The target is the DUF6795 domain-containing protein from Paucibacter aquatile.

Target sequence: MANSSPLVIFSQVKGTVLEQGRAVVGAVIERQVEWNDEKSTDRAKTAADGSFVLPALTRKASLLDRLLPSEPMVKQTILILHEGKSYKAWYFFKRNYKDNGELDGRPIQMVCRLEREPAKHGEVFGICELQ

Starting minibinder: QDEQEEEERERERDEENEEIYEELLEEYEELLRQYEQAGGEEAEELRREMVQVLEMMEAVQIFMRFQRRRRRLRRLLRRLLRRRRRRR

The predicted pose of the binder on its target:
Amino acid sequence: MANSSPLVIFSQVKGTVLEQGRAVVGAVIERQVEWNDEKSTDRAKTAADGSFVLPALTRKASLLDRLLPSEPMVKQTILILHEGKSYKAWYFFKRNYKDNGELDGRPIQMVCRLEREPAKHGEVFGICELQ
Amino acid sequence: QDEQEEEERERERDEENEEIYEELLEEYEELLRQYEQAGGEEAEELRREMVQVLEMMEAVQIFMRFQRRRRRLRRLLRRLLRRRRRRR
């Protein structure tokens, strides 16, 4: 039986962007994924309540992937672009192809407060707080 | 010509990842400094954060190794396919 199930290279992300408690509307959420020496970018915008959704990204294994098996390693980046500024929302290296495998099965849900300084000591993934 | 553009993009991605590694190293060094001044539960939390940063630094290095290996294999396959197109 063939097992060409899709590889999840970035699980769905749901989030909300706030600034001083107020929804940030129309901010661009830019996602960058780098996998197998290929880079792709997609975008969403925050809605009236500041919310956004980035759908799961999947791929099928190529012949090259089957010829040279390797451990999964996917570079994942999300930036929030607003009023000419860029905010680091997510930096992660996904080491599996499982849906929601970034957080060991927990869906990615986050709140991003633009007034926060990047938290390099308590938040591994940028300015956003995982829910 | 197309290969030259591809190599430039590869170099740009490598430089980006090298910069990320350096930023993580700086964060690790700052956490270490704080850990040396801390005790109790604060020190334990800092230790956990330091482990997370080290794991990310390792992930960057592994990622770069996989990308270089993928590039090498792609080039090998292109050479083999070019040889098969020549008449024998």

All structures and outcomes here are computed rather than measured, with each effect judged by comparing predicted interfaces.

## Mutant 1

Binder E30, in helix 1, has no steady contact with the target. How would E30D change the binder's engagement?

Result: Predicted engagement is about the same, so the starting design remains the baseline. D30 also makes no steady contact, and shortening a free side chain while keeping its charge probably matters little.

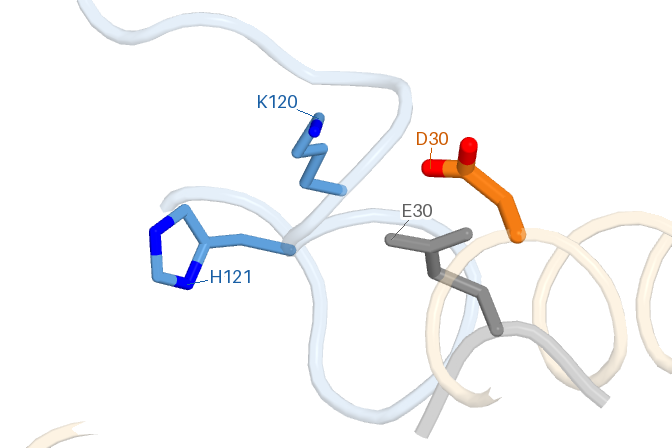
E30D near target K120 and H121, with the old side chain gray, the new one orange and target residues blue. These views use one predicted model apiece and draw its polar contacts as dashes; the text goes by what most predictions agree on, which may be fewer bonds.

## Mutant 2

Binder Q34, like E30, lies in helix 1 without a steady partner. In which direction would E30K with Q34Y shift affinity?

Result: Downward; predicted affinity drops. Neither new residue engages the target, and binder E49 loses touch with target H121. The contacts offer no clear explanation.

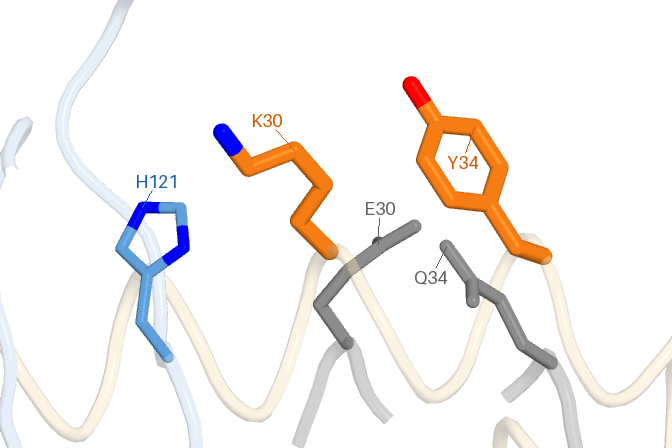
E30K and Q34Y, with target H121.

## Mutant 3

Binder E27 rests against target K120, while R71 in helix 2 forms a salt bridge with target D37. How does E27Q with R71N compare with the baseline?

Result: It probably underperforms by a wide margin. Q27 adds contact with target A119 and a hydrogen bond to the K120 backbone, but N71 has no partner, and binder R13 also loses its salt bridge to D37. Less positive charge around that acidic loop residue may be the cost, though neither change is tested alone.

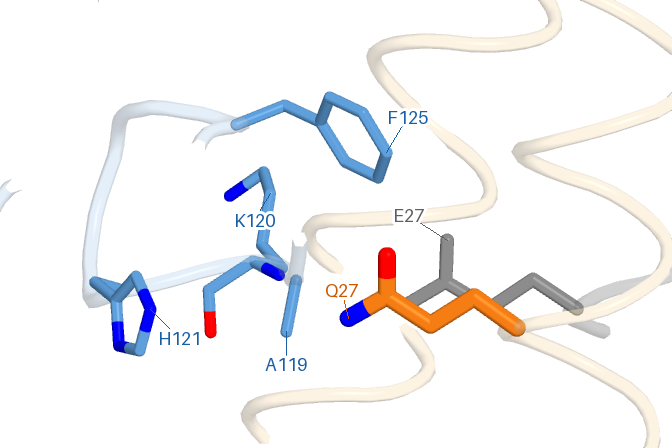
E27Q beside target A119, K120, H121 and F125.

## Mutant 4

In helix 2, binder V60 touches target F93, and F63 nestles among target E34, M73, K75 and F93. Would V60S with F63R make the binder better?

Result: Probably not; it looks far worse, with no reliable binding pose. Putting a hydroxyl and a charge in place of two nonpolar side chains likely disrupts packing around F93.

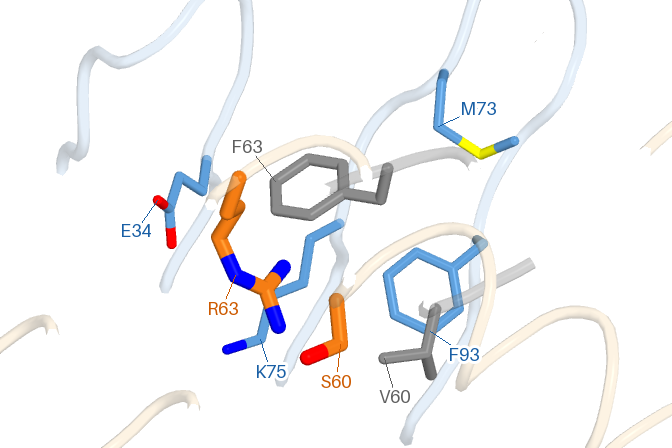
V60S and F63R laid onto the earlier pose, with target E34, M73, K75 and F93.

## Mutant 5

How would F63L alone, at that same site among target E34, M73, K75 and F93, change engagement?

Result: Predicted engagement weakens greatly, and the model cannot place the binder with confidence. Leucine is still hydrophobic, so in this baseline the ring's size or flat shape seems to matter.

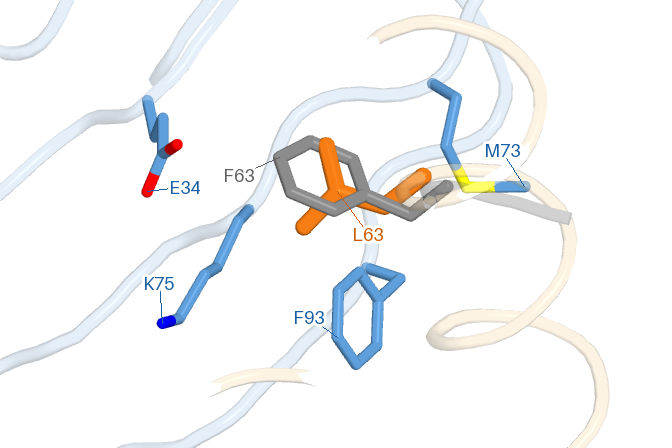
F63L laid onto the earlier pose, with target E34, M73, K75 and F93.

## Mutant 6

Binder M56 and V60, a helical turn apart, both lie against target F93. Which way would M56E with V60W move affinity?

Result: Sharply downward in the prediction, with no dependable pose. Glutamate may be costly to bury against an aromatic ring, tryptophan may be too bulky, or both.

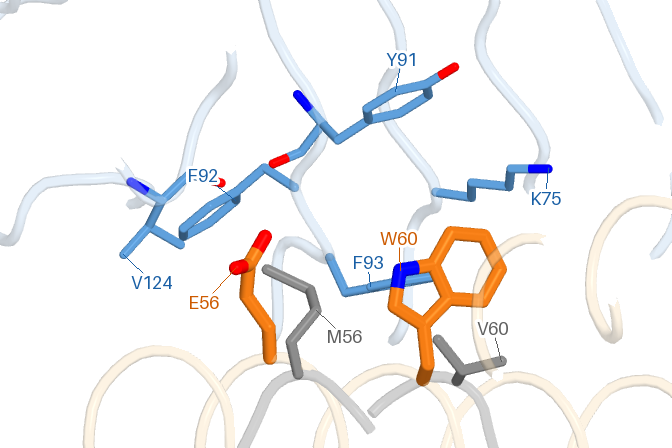
M56E and V60W laid onto the earlier pose, with target K75, Y91, F92, F93 and V124.

## Mutant 7

Binder Q34 has no steady partner, whereas I62 in helix 2 contacts target M73. How does Q34F with I62P fare against the baseline?

Result: It probably does far worse, and its placement is uncertain. Proline is the likelier cause because it breaks backbone hydrogen bonding within a helix, but Q34F could contribute.

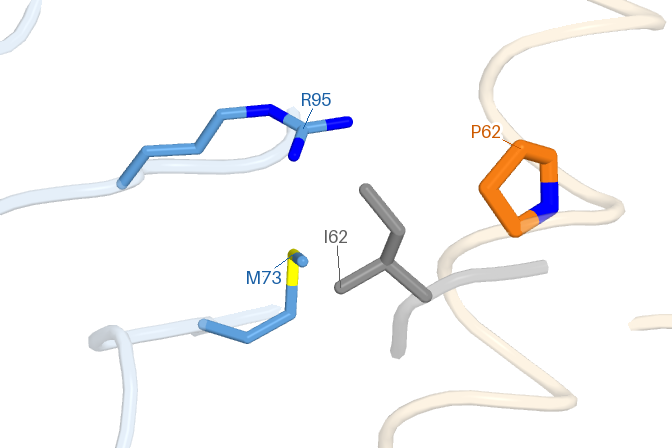
I62P near target M73 and R95.

## Mutant 8

Binder E49, in helix 2, leans on target H121. Would E49Q improve the binder?

Result: Probably, yes, and this mutant becomes the baseline. Q49 has no steady contact, while binder E23 and L24 now meet H121, E23 with a hydrogen bond. Removing the charge may let this part of the target settle against helix 1.

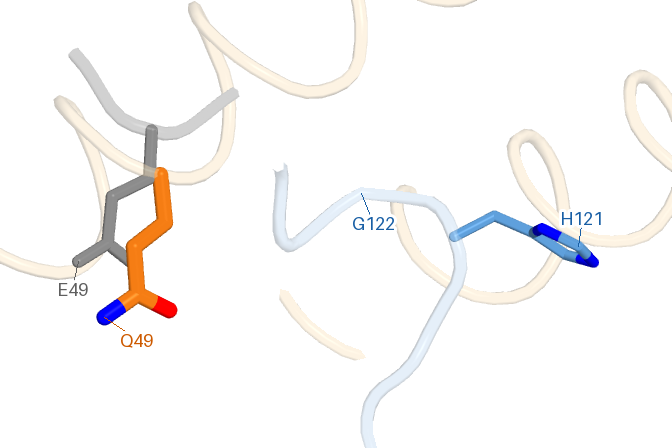
E49Q near target H121 and G122.

## Mutant 9

Binder N17 in helix 1 hydrogen-bonds to target K75, and L73 in helix 2 touches target L68. What would N17D with L73R do to engagement?

Result: It is predicted to weaken greatly. D17 gains a salt bridge with K75 and a hydrogen bond to target Y91, but R73 has no partner. The pose shifts, and binder R13 loses contacts with target E34 and D37. An attractive new charge pair evidently need not offset losses elsewhere, although either change could drive the shift.

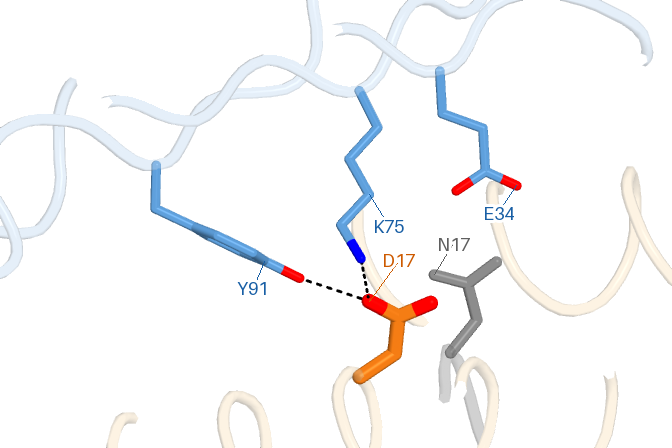
N17D with target E34, K75 and Y91.

## Mutant 10

Binder I20 in helix 1 touches target Y91 and H121, while M56 now touches Y91 and F93. In which direction would I20D with M56L shift affinity?

Result: Upward; predicted affinity rises, and both changes join the baseline. D20 still lies against Y91, now hydrogen-bonds to it and forms a salt bridge with target K75. L56 keeps methionine's partners and adds target F125, while binder E23 and L24 leave H121. Better charge pairing and better hydrophobic packing could each contribute.

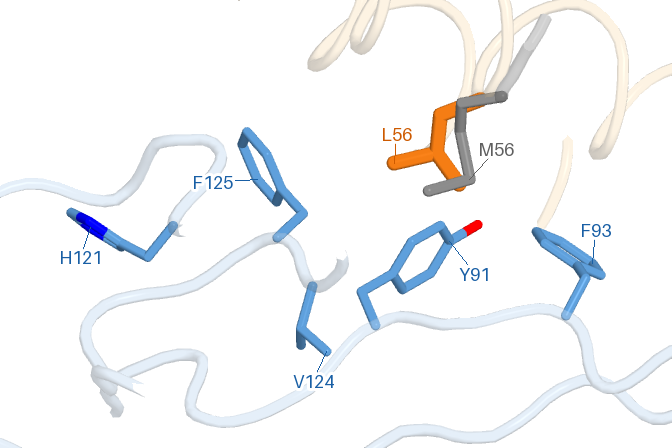
M56L with target Y91, F93, H121, V124 and F125.

## Mutant 11

Binder R13 in helix 1 forms salt bridges with target E34 and D37, and N17 hydrogen-bonds to K75. How does R13K with N17Y compare with the baseline?

Result: It probably matches the baseline, which is retained. K13 keeps the D37 bridge but gives up E34, and Y17 trades K75 for packing and a hydrogen bond with E34. These exchanges may roughly cancel.

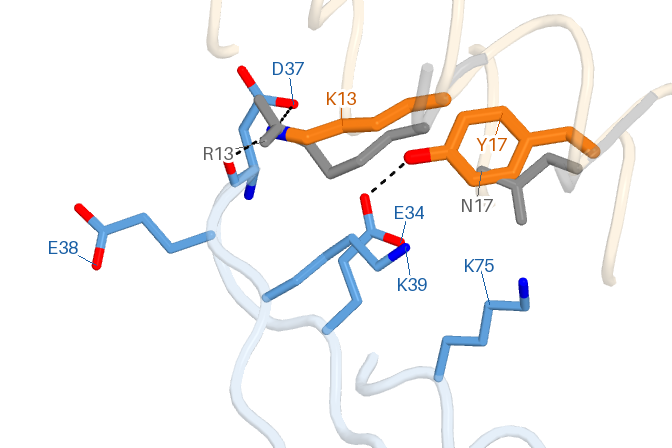
R13K and N17Y with target E34, D37, E38, K39 and K75.

## Mutant 12

Binder F63 still sits among target E34, M73, K75 and F93, and nearby F66 covers E71 and M73. Would F63T with F66M make the binder better?

Result: Probably not; it looks about unchanged and is not kept. T63 only grazes the target, and M66 retains just M73. That is surprising after F63L, and the contacts do not fully explain it. The improved baseline may depend less on F63, or new hydrogen bonds from binder N17 and R70 may compensate.

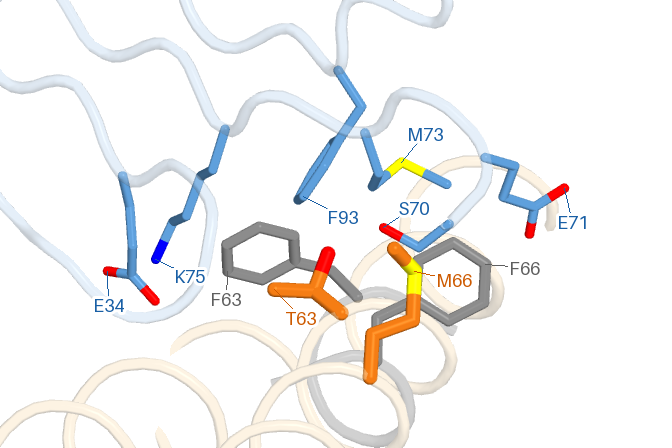
F63T and F66M with target E34, S70, E71, M73, K75 and F93.

## Mutant 13

Binder R13 pairs with target E34 and D37, and E27 now rests on target F125. How would R13K with E27D alter engagement?

Result: Predicted engagement stays much the same, as does the baseline. K13 bridges to D37 and touches E34, while the shorter D27 loses F125. Neither the E34 salt bridge nor E27's packing appears essential.

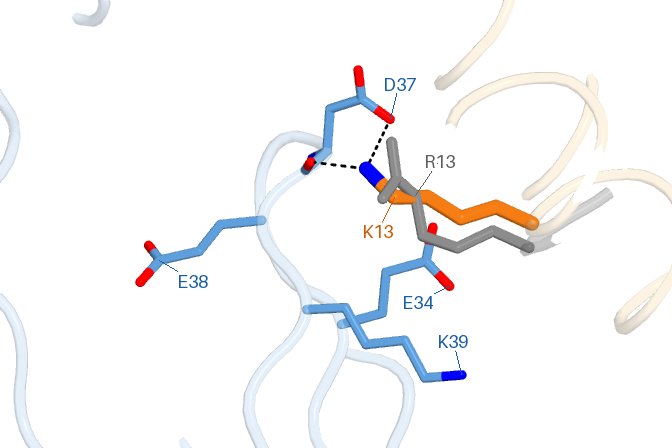
R13K with target E34, D37, E38 and K39.

## Mutant 14

Binder D20 engages target K75 and Y91, and R74 in helix 2 forms a salt bridge with target D37. Which way would D20Q with R74K shift affinity?

Result: Downward, according to the prediction. K74 preserves its bridge, whereas Q20 hydrogen-bonds to K75 and Y91 without pairing charges. That suggests the negative charge at binder position 20 is useful, though R74K may share the blame.

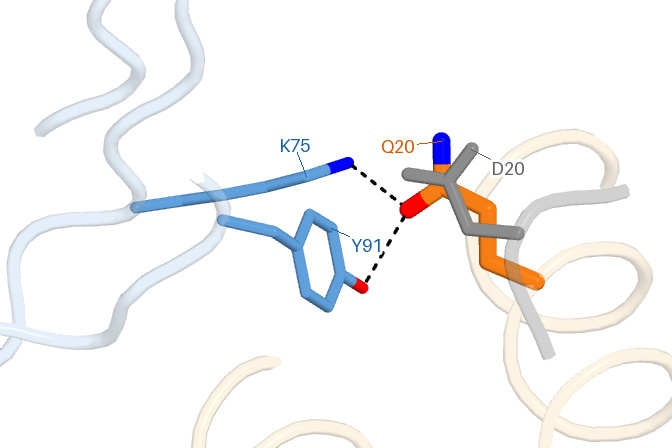
D20Q with target K75 and Y91.

## Mutant 15

Binder R13 bridges to target E34 and D37, while Q52 in helix 2 touches target K120 and hydrogen-bonds to the G122 backbone. How does R13L with Q52F measure up to the baseline?

Result: It probably outperforms the baseline and replaces it. L13 lies against target E34, D37 and K39 without salt bridges. F52 spreads across target K120, E123, V124 and F125, and binder Q49 gains a hydrogen bond to the K120 backbone. Broader nonpolar packing plausibly outweighs the lost polar contacts, but the credit belongs to the pair.

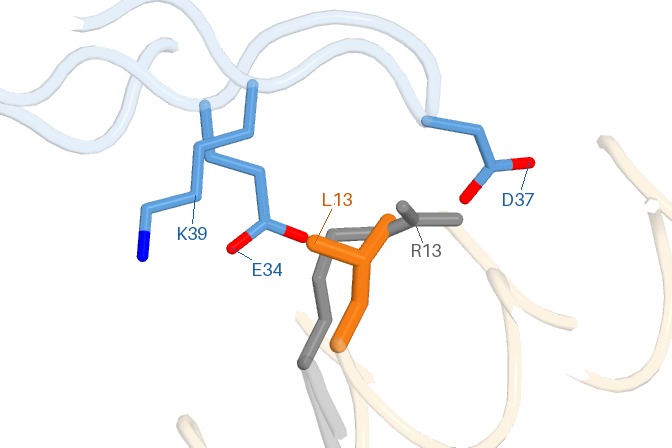
R13L with target E34, D37 and K39.

## Mutant 16

Binder L56 now contacts target F125, and A59 contacts F93. Would L56V with A59M be an improvement?

Result: Probably not; it looks about the same and is not adopted. V56 touches target Y91 instead, and M59 reaches R95 as well as F93, while binder I62 loses target M73. Packing seems to be redistributed without a net gain.

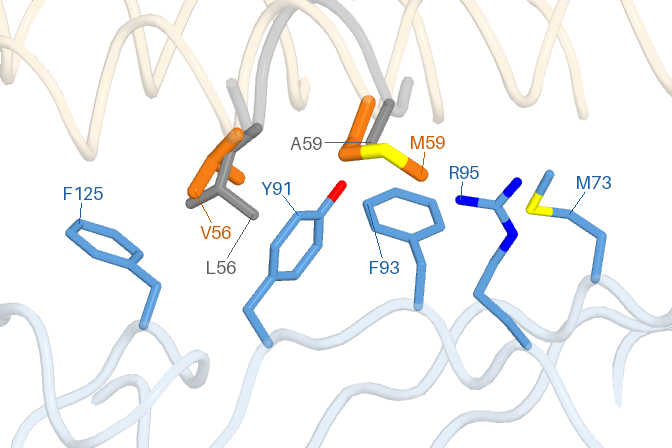
L56V and A59M with target M73, Y91, F93, R95 and F125.

## Mutant 17

Binder L56 lies against target F125, and Q67 in helix 2 hydrogen-bonds to the backbone of target D37. How would L56F with Q67R affect engagement?

Result: Predicted engagement weakens. F56 adds target Y91, and R67 touches N36 and forms a salt bridge with D37. However, binder E27, Q49 and V60 lose contacts with F125, K120 and Y91, respectively. The larger side chains may crowd out their neighbors.

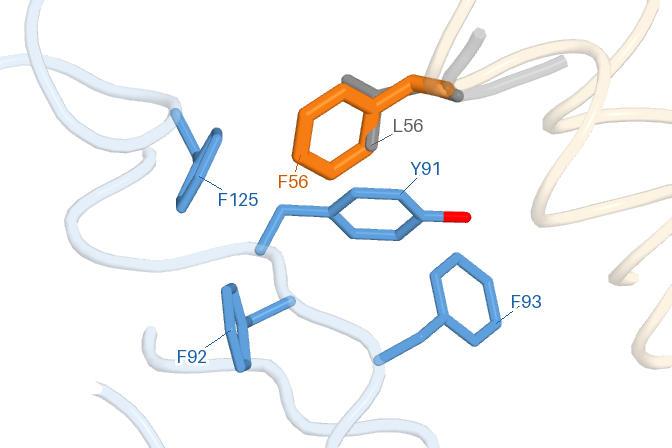
L56F with target Y91, F92, F93 and F125.

## Mutant 18

Binder I62 touches target M73, and Q67 bonds to the D37 backbone. In which direction would I62Y with Q67A move affinity?

Result: Neither; predicted affinity is about unchanged, and the baseline stands. Y62 keeps M73 and adds packing and a hydrogen bond with target E71, while A67 hardly reaches D37. The gain may balance the loss.

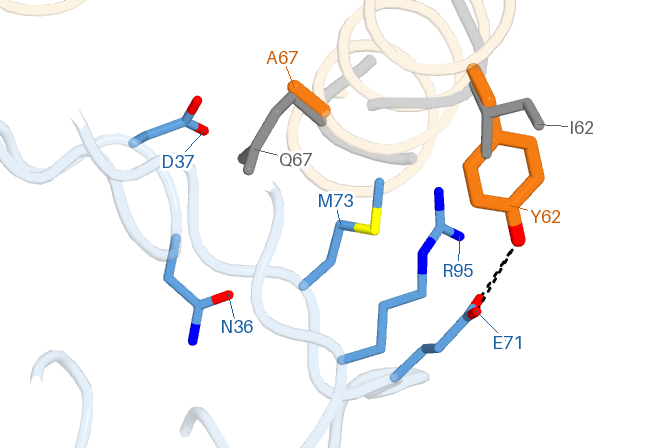
I62Y and Q67A with target N36, D37, E71, M73 and R95.

## The final design

The best design is mutant 15, carrying R13L, I20D, E49Q, Q52F and M56L. It is predicted to be far better than the start, with a confidently modelled interface.

Final sequence: QDEQEEEERERELDEENEEDYEELLEEYEELLRQYEQAGGEEAEELRRQMVFVLELMEAVQIFMRFQRRRRRLRRLLRRLLRRRRRRR

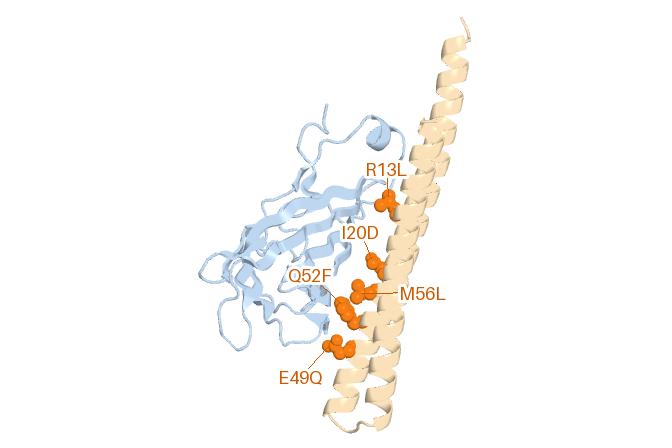
The final complex, with the target pale blue, the binder pale orange and side chains that differ from the start as orange spheres.

## What this target wants

The predictions favor a nonpolar face on binder helix 2: F52 and L56 against target F125, A59 and V60 against F93, and I62, F63 and F66 around M73. Phenylalanine is the safer choice at 63, since leucine fares badly, although threonine is tolerated alongside M66 in a later baseline. Neutral glutamine is preferred to glutamate at 49, the only gain traced to a single change.

Around that face, the favored design complements the target's charges. Binder D20 pairs with target K75 and hydrogen-bonds to Y91, while E16 and E23 meet K39 and K88. Binder R71 and R74 pair with target D37, and R70 with D65. Position 13 need not be charged, at least alongside F52.

The predictions argue against proline within helix 2, charged residues in the nonpolar face, very bulky residues at 56 or 60, and giving up R71, L73 or the charge of D20. These cautions come from paired changes, so each remains an inference.